Editing a minibinder against a transcriptional regulator

The target was a transcriptional regulator, or possibly one domain of it: MTTTEANQVTPQAAVDSAEPADHAHGVHGYHKQKDEHLKRLRRIEGQIRGLQRMVDEDVYCIDILTQVSASTKALQSFALQLLEEHLRHCVADAAAHGGDLDAKVEEATKAIGRMLRT

The starting binder was: LSDEAIKKIVKIAELVLEIKGARAAGDEKTAERKFKRAQEVHEELRKLVPPKLAREMKEFIEAA

Predicted structure:
């Protein structure tokens, strides 16, 4: 992915100078998924900023640990969402290239293992 | 991988995380309930995916 400035990160970059037409085409769909992920991460960032304030204000340690647990669960939920999207992309890629799933399945399994490892 | 298989893989991963969390909290009843649910989802997954993937997901459940 090129930088956020490009806005034509995909090959369908806006070649039409008419602004209204740009909102109807594929680039917006791609950015919508990315925007949803960033929105979730910004919410989690707020939780981390909250932890910083709790430490600064000498909040009782057990209350901080409760918030740490909440933030951990939020990151795990985000990771599960990324895993689902990755698996769907693996299926689409295999279908386009004749169904060679072995390397993609192994990669997904390693990622699952990392998510689940203690 | 069908859409159904993908959802079951993700569900098993979620259940494994919940088992680990429950055990860390000392809640063995919840951990056992989630373990049984993960086994049920795995039995359905076996019908939908290659044997190697099914075995690997089972190993994640058993290690939980």
């Amino acid at each position: 992915m090129t930088t956020t400035e490009a806005n034509q990160v995909t090959p369908q970059a806006a070649v039409d100078s008419a602004e209204p037409a740009d909102h109807a085409h594929g680039v917006h769909g791609y950015h919508k998924q990315k925007d949803e992920h960033l929105k979730r991460l910004r919410r989690i960032e707020g939780q981390i900023r909250g932890l910083q304030r709790m430490v600064d204000e000498d909040v009782y340690c057990i209350d901080i640990l409760t918030q740490v647990s909440a933030s951990t669960k939020a990151l795990q939920s985000f990771a599960l969402q990324l895993l689902e999207e990755h698996l769907r992309h693996c299926v689409a890629d295999a279908a386009a290239h004749g169904g060679d799933l072995d390397a993609k399945v192994e990669e997904a399994t390693k990622a699952i293992g990392r998510m689940l490892r203690t | 991988l069908s859409d159904e298989a993908i959802k079951k893989i993700v569900k098993i991963a979620e259940l494994v995380l919940e088992i680990k969390g429950a055990r860390a909290a000392g809640d063995e009843k919840t951990a056992e309930r989630k373990f049984k649910r993960a086994q049920e989802v795995h039995e359905e997954l076996r019908k939908l995916v290659p044997p190697k993937l099914a075995r690997e997901m089972k190993e994640f459940i058993e290690a939980a």

Every structure and outcome here reflects a computed view of the interface rather than a laboratory measurement.

Step 1 made Ile6Leu and Ala13Lys in binder helix 1, and predicted binding was much weaker than for the starting design, the initial reference. Leu6 lost its predecessor's contact with target Leu87. Lys13 hydrogen-bonded to the target backbone but pressed against target Leu80, Leu83 and Leu116, which alanine had only grazed. A long, charged side chain probably suited those leucines poorly.

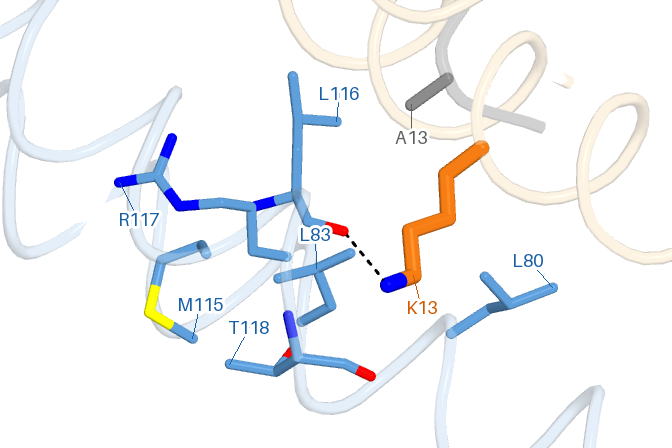
Ala13Lys beside target Leu80, Leu83 and Leu116, with the old side chain gray, the new one orange and target residues blue. Each close-up shows one of several predicted models, with close polar atoms joined by dashes; the text follows the consensus of the predictions, so the two can differ.

Step 2 paired Leu1Val, in the binder's opening loop, with Leu53Arg in helix 3, and underperformed the reference in silico. Leu1 had rested on target Val91, which the shorter valine hardly reached. Arg53 still touched target Val105, though a charged residue may have been a poorer partner for it.

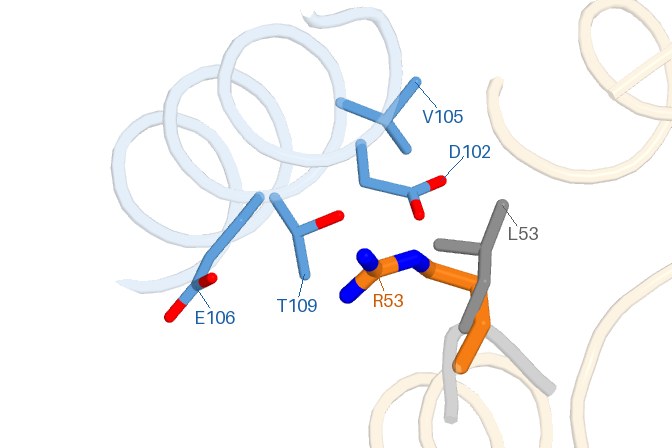
Leu53Arg near target Asp102, Val105 and Glu106.

Step 3 combined Leu1Phe, Ile6Leu, Leu17Asn and Phe60Trp, and predicted affinity was far lower. The original residues had covered hydrophobic target side chains including Val91, Leu87, Leu80 and Ile112, respectively. The variant could not be placed reliably, so its contacts offered no explanation.

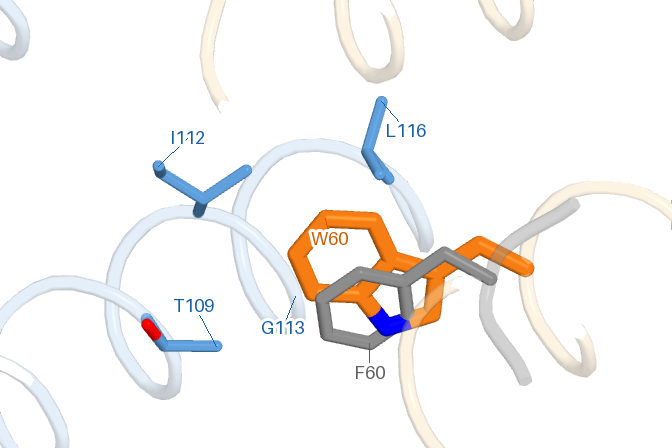
Phe60Trp with target Thr109, Ile112, Gly113 and Leu116.

In step 4, Leu1Glu, Asp3Leu, Leu53Arg and Glu56Arg gave weaker predicted binding. The helix 3 arginines formed salt bridges with target Asp102 and Glu106. However, Glu1 left target Val91, and Leu3 could not keep the salt bridge to target Arg88. The new charge pairs apparently did not make up for the losses.

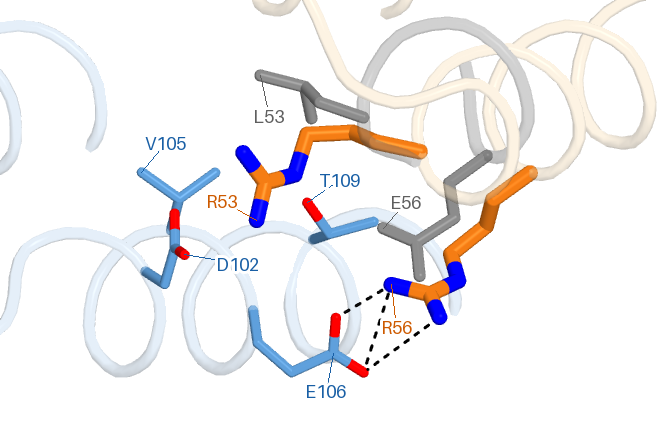
Leu53Arg and Glu56Arg facing target Asp102, Val105, Glu106 and Thr109.

Step 5 placed Asp3Thr and Val10Asn in helix 1, and predicted affinity was lower. Thr3 gave up the bridge to target Arg88. Asn10 hydrogen-bonded to the backbone of target Leu80 but lost valine's packing against that residue and Leu83, probably a poor exchange on a nonpolar surface.

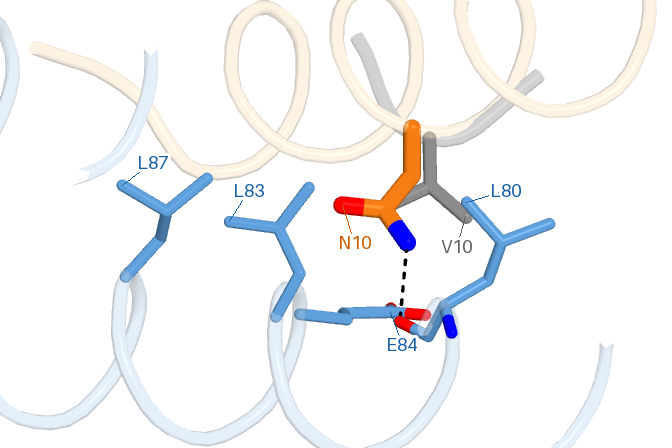
Val10Asn beside target Leu80, Leu83 and Glu84.

Step 6, with Ile9Gln and Lys20Arg in helix 1, underperformed by a wide margin in silico. Gln9 still lay against target Leu87, while Arg20 replaced packing on target Leu116 with a backbone hydrogen bond. Setting a polar amide against leucine may have been costly, but these modest contact changes did not explain so large a drop.

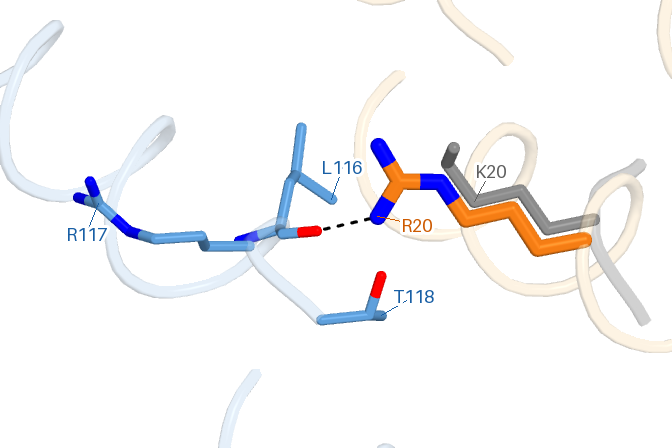
Lys20Arg near target Leu116, Arg117 and Thr118.

Step 7 made Leu1Met and Leu17Phe. Predicted binding was stronger, and this design became the reference. Met1 kept the contact with target Val91. In helix 1, Phe17 retained target Gln76, Leu80 and Leu116 and added Met115. The ring plausibly filled this patch better, although neither edit was tested alone.

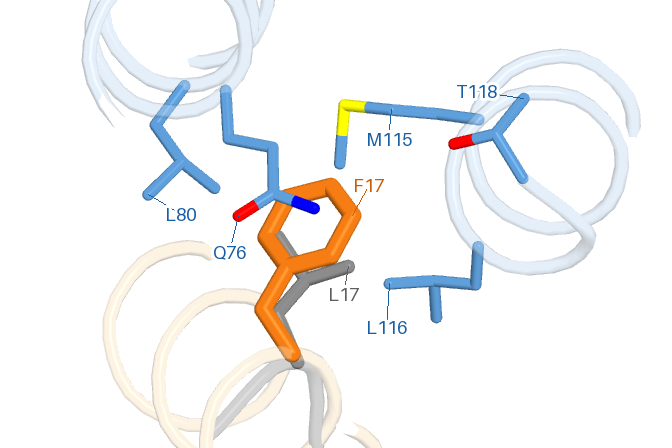
Leu17Phe among target Gln76, Leu80, Met115 and Leu116.

In step 8, Val10Ile and Val16Ile left predicted affinity about the same, and neither was kept. Each added one carbon to a helix 1 side chain without finding a new partner: Ile10 stayed on target Leu83 and Glu84, and Ile16 on target Leu116.

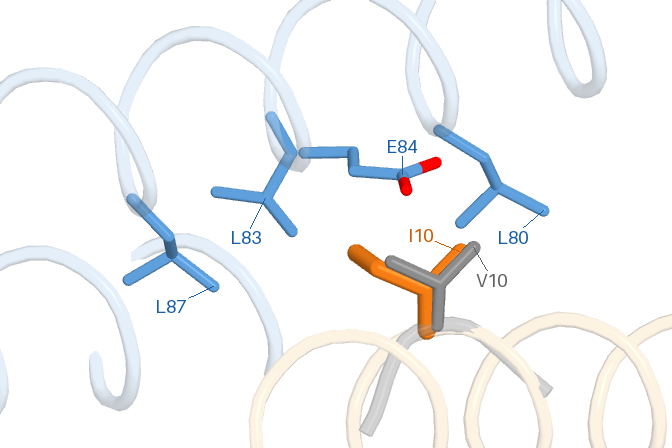
Val10Ile beside target Leu80, Leu83, Glu84 and Leu87.

Step 9 tried Phe17Leu and Lys20Asp, and predicted binding was far weaker. Leu17 touched the same four target residues as phenylalanine. In the reference, Lys20 had donated a hydrogen bond to the backbone of target Leu116, which the short, acidic Asp20 could not do. That loss may have compounded the removal of the ring.

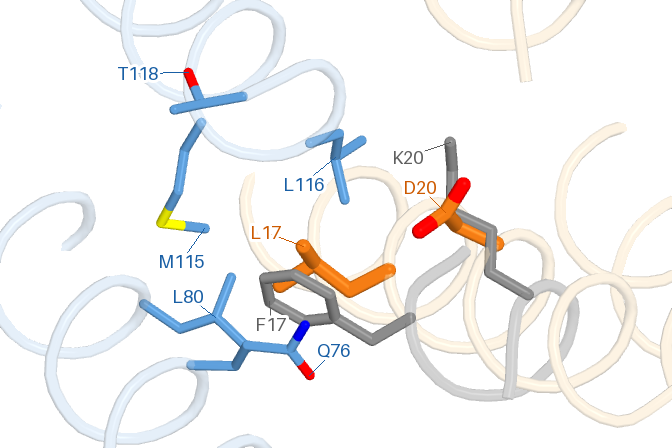
Phe17Leu and Lys20Asp near target Gln76, Leu80, Met115 and Leu116.

With Lys7Glu and Glu56Met, step 10 underperformed in silico. In helix 1, Glu7 formed a salt bridge with target Arg88, which lysine had only brushed. Met56 lay on target Thr109, as glutamate had. The contacts did not explain the decline, but again an added charge pair guaranteed nothing.

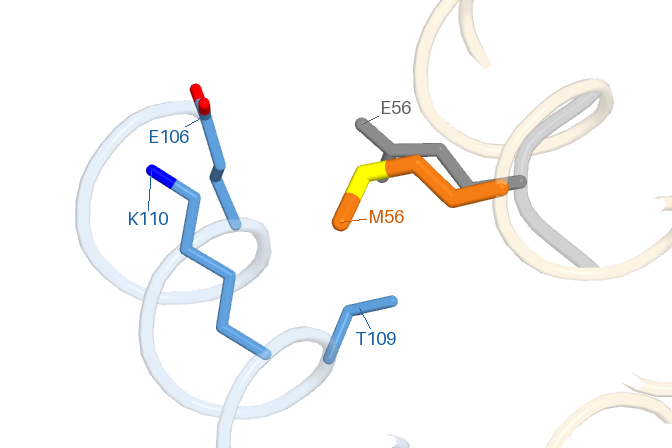
Glu56Met beside target Glu106, Thr109 and Lys110.

Step 11 joined Val16Ile with Met57Phe and roughly matched the reference in silico, so it was set aside. Ile16 remained on target Leu116. In helix 3, Phe57 reached target Thr109 and Ile112, where methionine had made no lasting contact. The loss of a salt bridge between binder Lys52 and target Glu106 may have offset this packing.

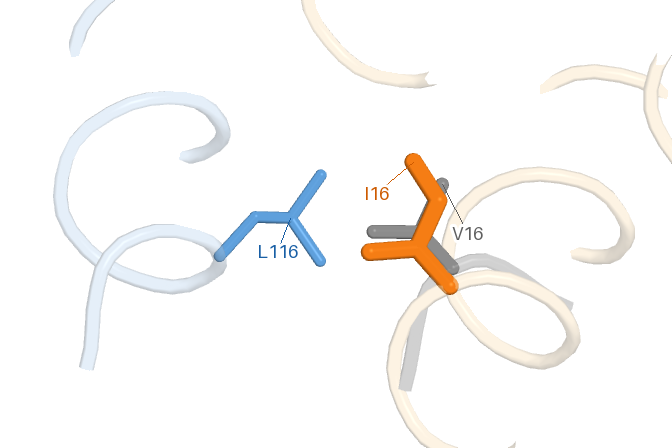
Val16Ile next to target Leu116.

Step 12 made Val10Ile and Ala13Val. Predicted affinity was higher, and both entered the reference. Ile10 kept valine's partners, while Val13 settled against target Leu80, Ile112 and Leu116. A compact hydrophobic residue probably filled space that alanine had left open. The neutral result with Ile10 in step 8 pointed toward Val13, without isolating it.

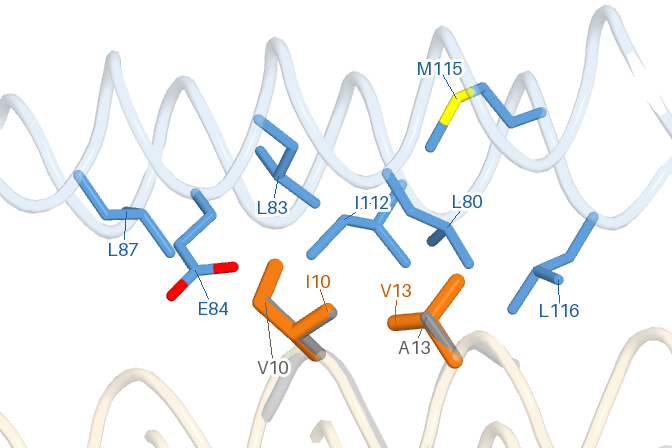
Val10Ile and Ala13Val facing target Leu80, Leu83, Ile112 and Leu116.

Step 13 combined Glu4Lys, Val16Ile, Lys47Glu and Met57Phe. It outperformed the reference in silico, and all four edits were carried forward. Ile16 stayed on target Leu116, and Phe57 again gained target Thr109 and Ile112. Binder positions 4 (helix 1) and 47 (helix 2) had no stable target contact before or after. Since Ile16 and Phe57 had been neutral together in step 11, the charge swaps or the newer reference may have mattered; the contacts did not settle which.

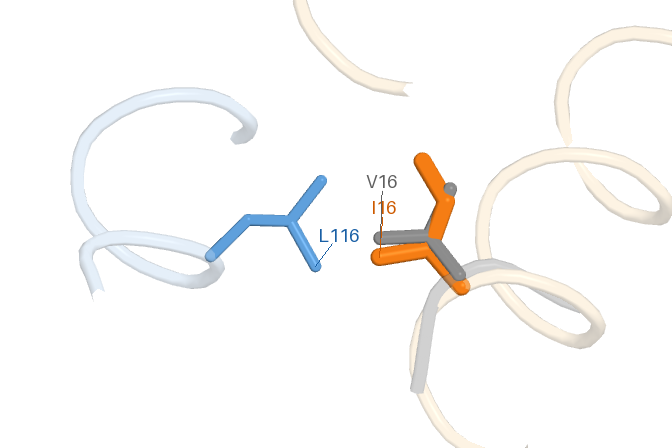
Val16Ile alongside target Leu116.

In step 14, Phe17Tyr and Leu53Glu lowered predicted affinity. Tyr17 lost the ring's contacts with target Leu80 and Met115. Glu53 stayed on target Val105 but exchanged packing on target Thr109 for a hydrogen bond. Both edits added polarity where nonpolar contact seemed preferable.

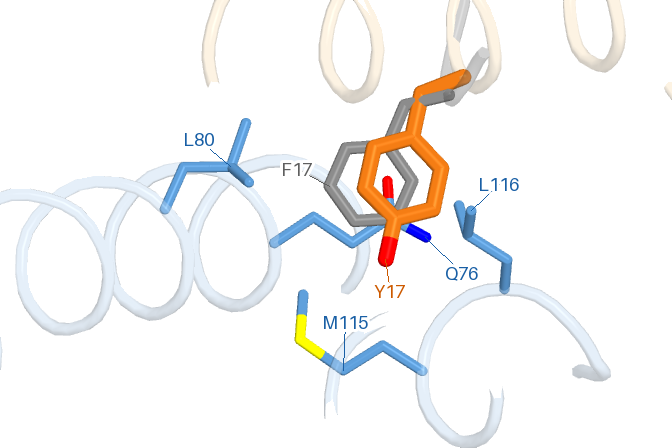
Phe17Tyr among target Gln76, Leu80, Met115 and Leu116.

Step 15 introduced Ile6Arg, Ile10Pro, Lys20His and Ala63Tyr, and predicted binding was much weaker. No dependable arrangement of the complex emerged. The two isoleucines had covered target Leu80, Leu83 and Leu87, and proline tends to disrupt helices, so damage to helix 1 and its binding face was plausible.

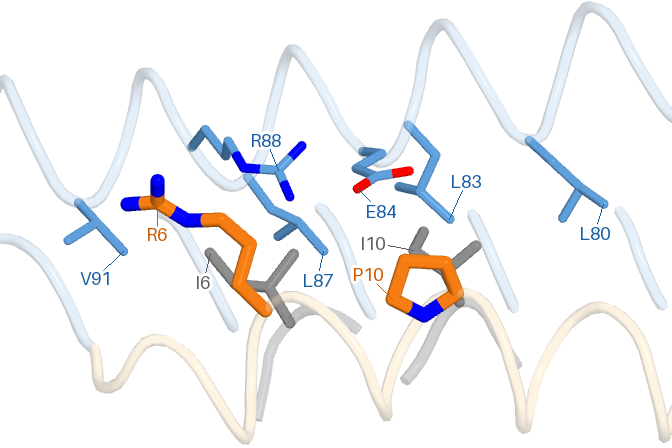
Ile6Arg and Ile10Pro, overlaid on the earlier design's pose, near target Leu80, Leu83, Leu87 and Arg88.

Step 16, carrying Ile6Tyr and Glu14Asp in helix 1, underperformed in silico. Tyr6 added target Glu84 to isoleucine's partners, and Asp14 still touched target Leu80. Meanwhile, binder Asp3 lost its bridge to target Arg88, and binder Ile10 lost target Leu80. The bulky ring may have displaced its neighbours.

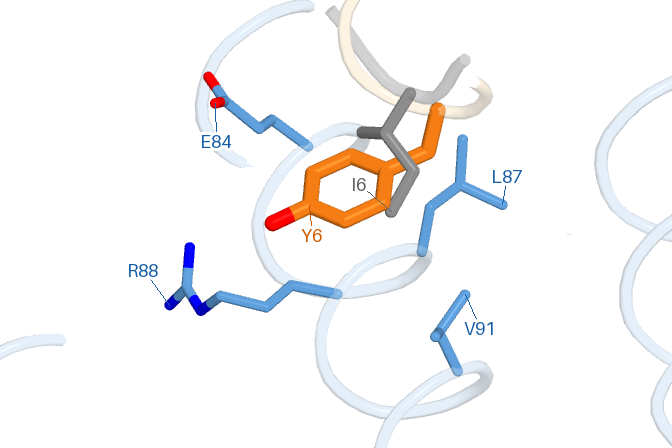
Ile6Tyr beside target Glu84, Leu87 and Arg88.

Step 17 made Met1Leu, Asp3Pro, Ile6His and Lys52Glu, and predicted affinity was far lower. Leu1 reached target Val91 and Leu101 as well as Val105, while Glu52 lost a faint contact with target Glu106. Pro3 and His6 both let go of target Arg88, which probably loosened the start of helix 1.

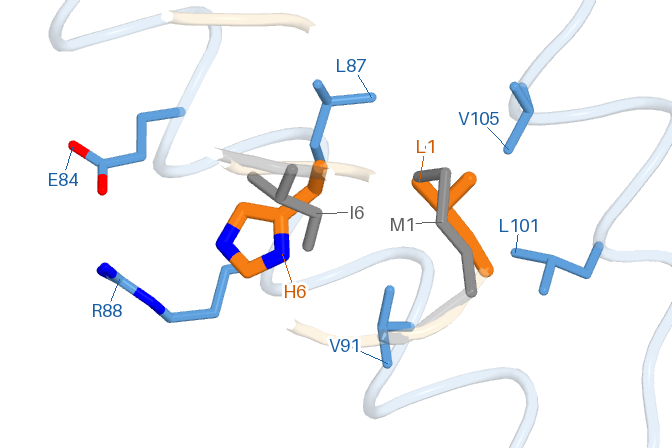
Met1Leu and Ile6His near target Leu87, Arg88, Val91 and Val105.

In step 18, Met1Leu, Glu56Arg, Phe57Tyr and Phe60Val gave weaker predicted binding. Leu1 shifted from target Val105 to Val91, Arg56 paired with target Glu106, and Tyr57 added a hydrogen bond to target Thr109. Yet Val60 only skimmed target Leu116, whereas phenylalanine had covered it along with Thr109, Ile112 and Gly113. Lost packing likely outweighed the polar gains.

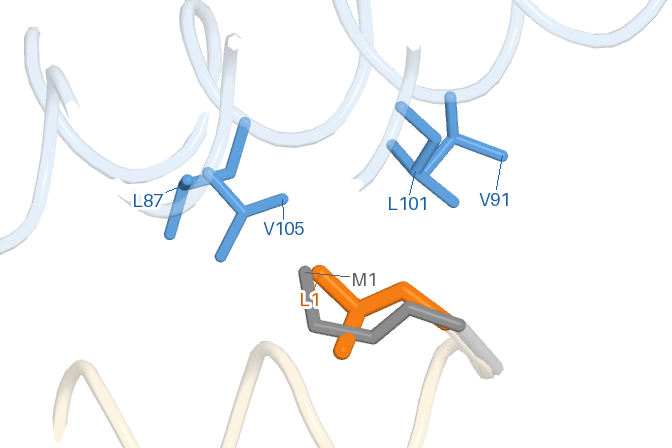
Met1Leu near target Val91, Leu101 and Val105.

The best design overall came from step 13, with predicted binding far stronger than at the start. It carried Leu1Met, Glu4Lys, Val10Ile, Ala13Val, Val16Ile, Leu17Phe, Lys47Glu and Met57Phe.

Its sequence was: MSDKAIKKIIKIVELIFEIKGARAAGDEKTAERKFKRAQEVHEELRELVPPKLAREFKEFIEAA

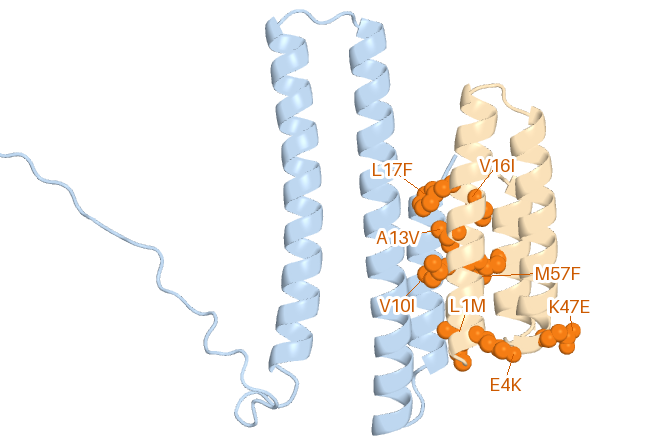
The final complex, with the target pale blue, the binder pale orange and side chains that differ from the start as orange spheres.

For this target, the predictions favored a broad hydrophobic face built from two binder helices. On helix 1, that meant isoleucines at 6 and 10 against target Leu87, Leu83 and Leu80, a compact valine at 13, valine or isoleucine at 16, and phenylalanine at 17 against target Met115 and Leu116. On helix 3, Leu53, Phe57 and Phe60 covered the target from Val105 to Leu116, joined by Met1 from the binder's loop. At the edges, the favored designs kept Asp3 paired with target Arg88 and Lys20 at target Leu116.

Because edits always came in groups, lessons about single positions remained inferences. The predictions generally disfavored polar or charged residues in the hydrophobic face, prolines in helix 1, replacements for Ile6 and smaller side chains at 17 or 60. They favored preserving close nonpolar packing over trading it for extra salt bridges or hydrogen bonds.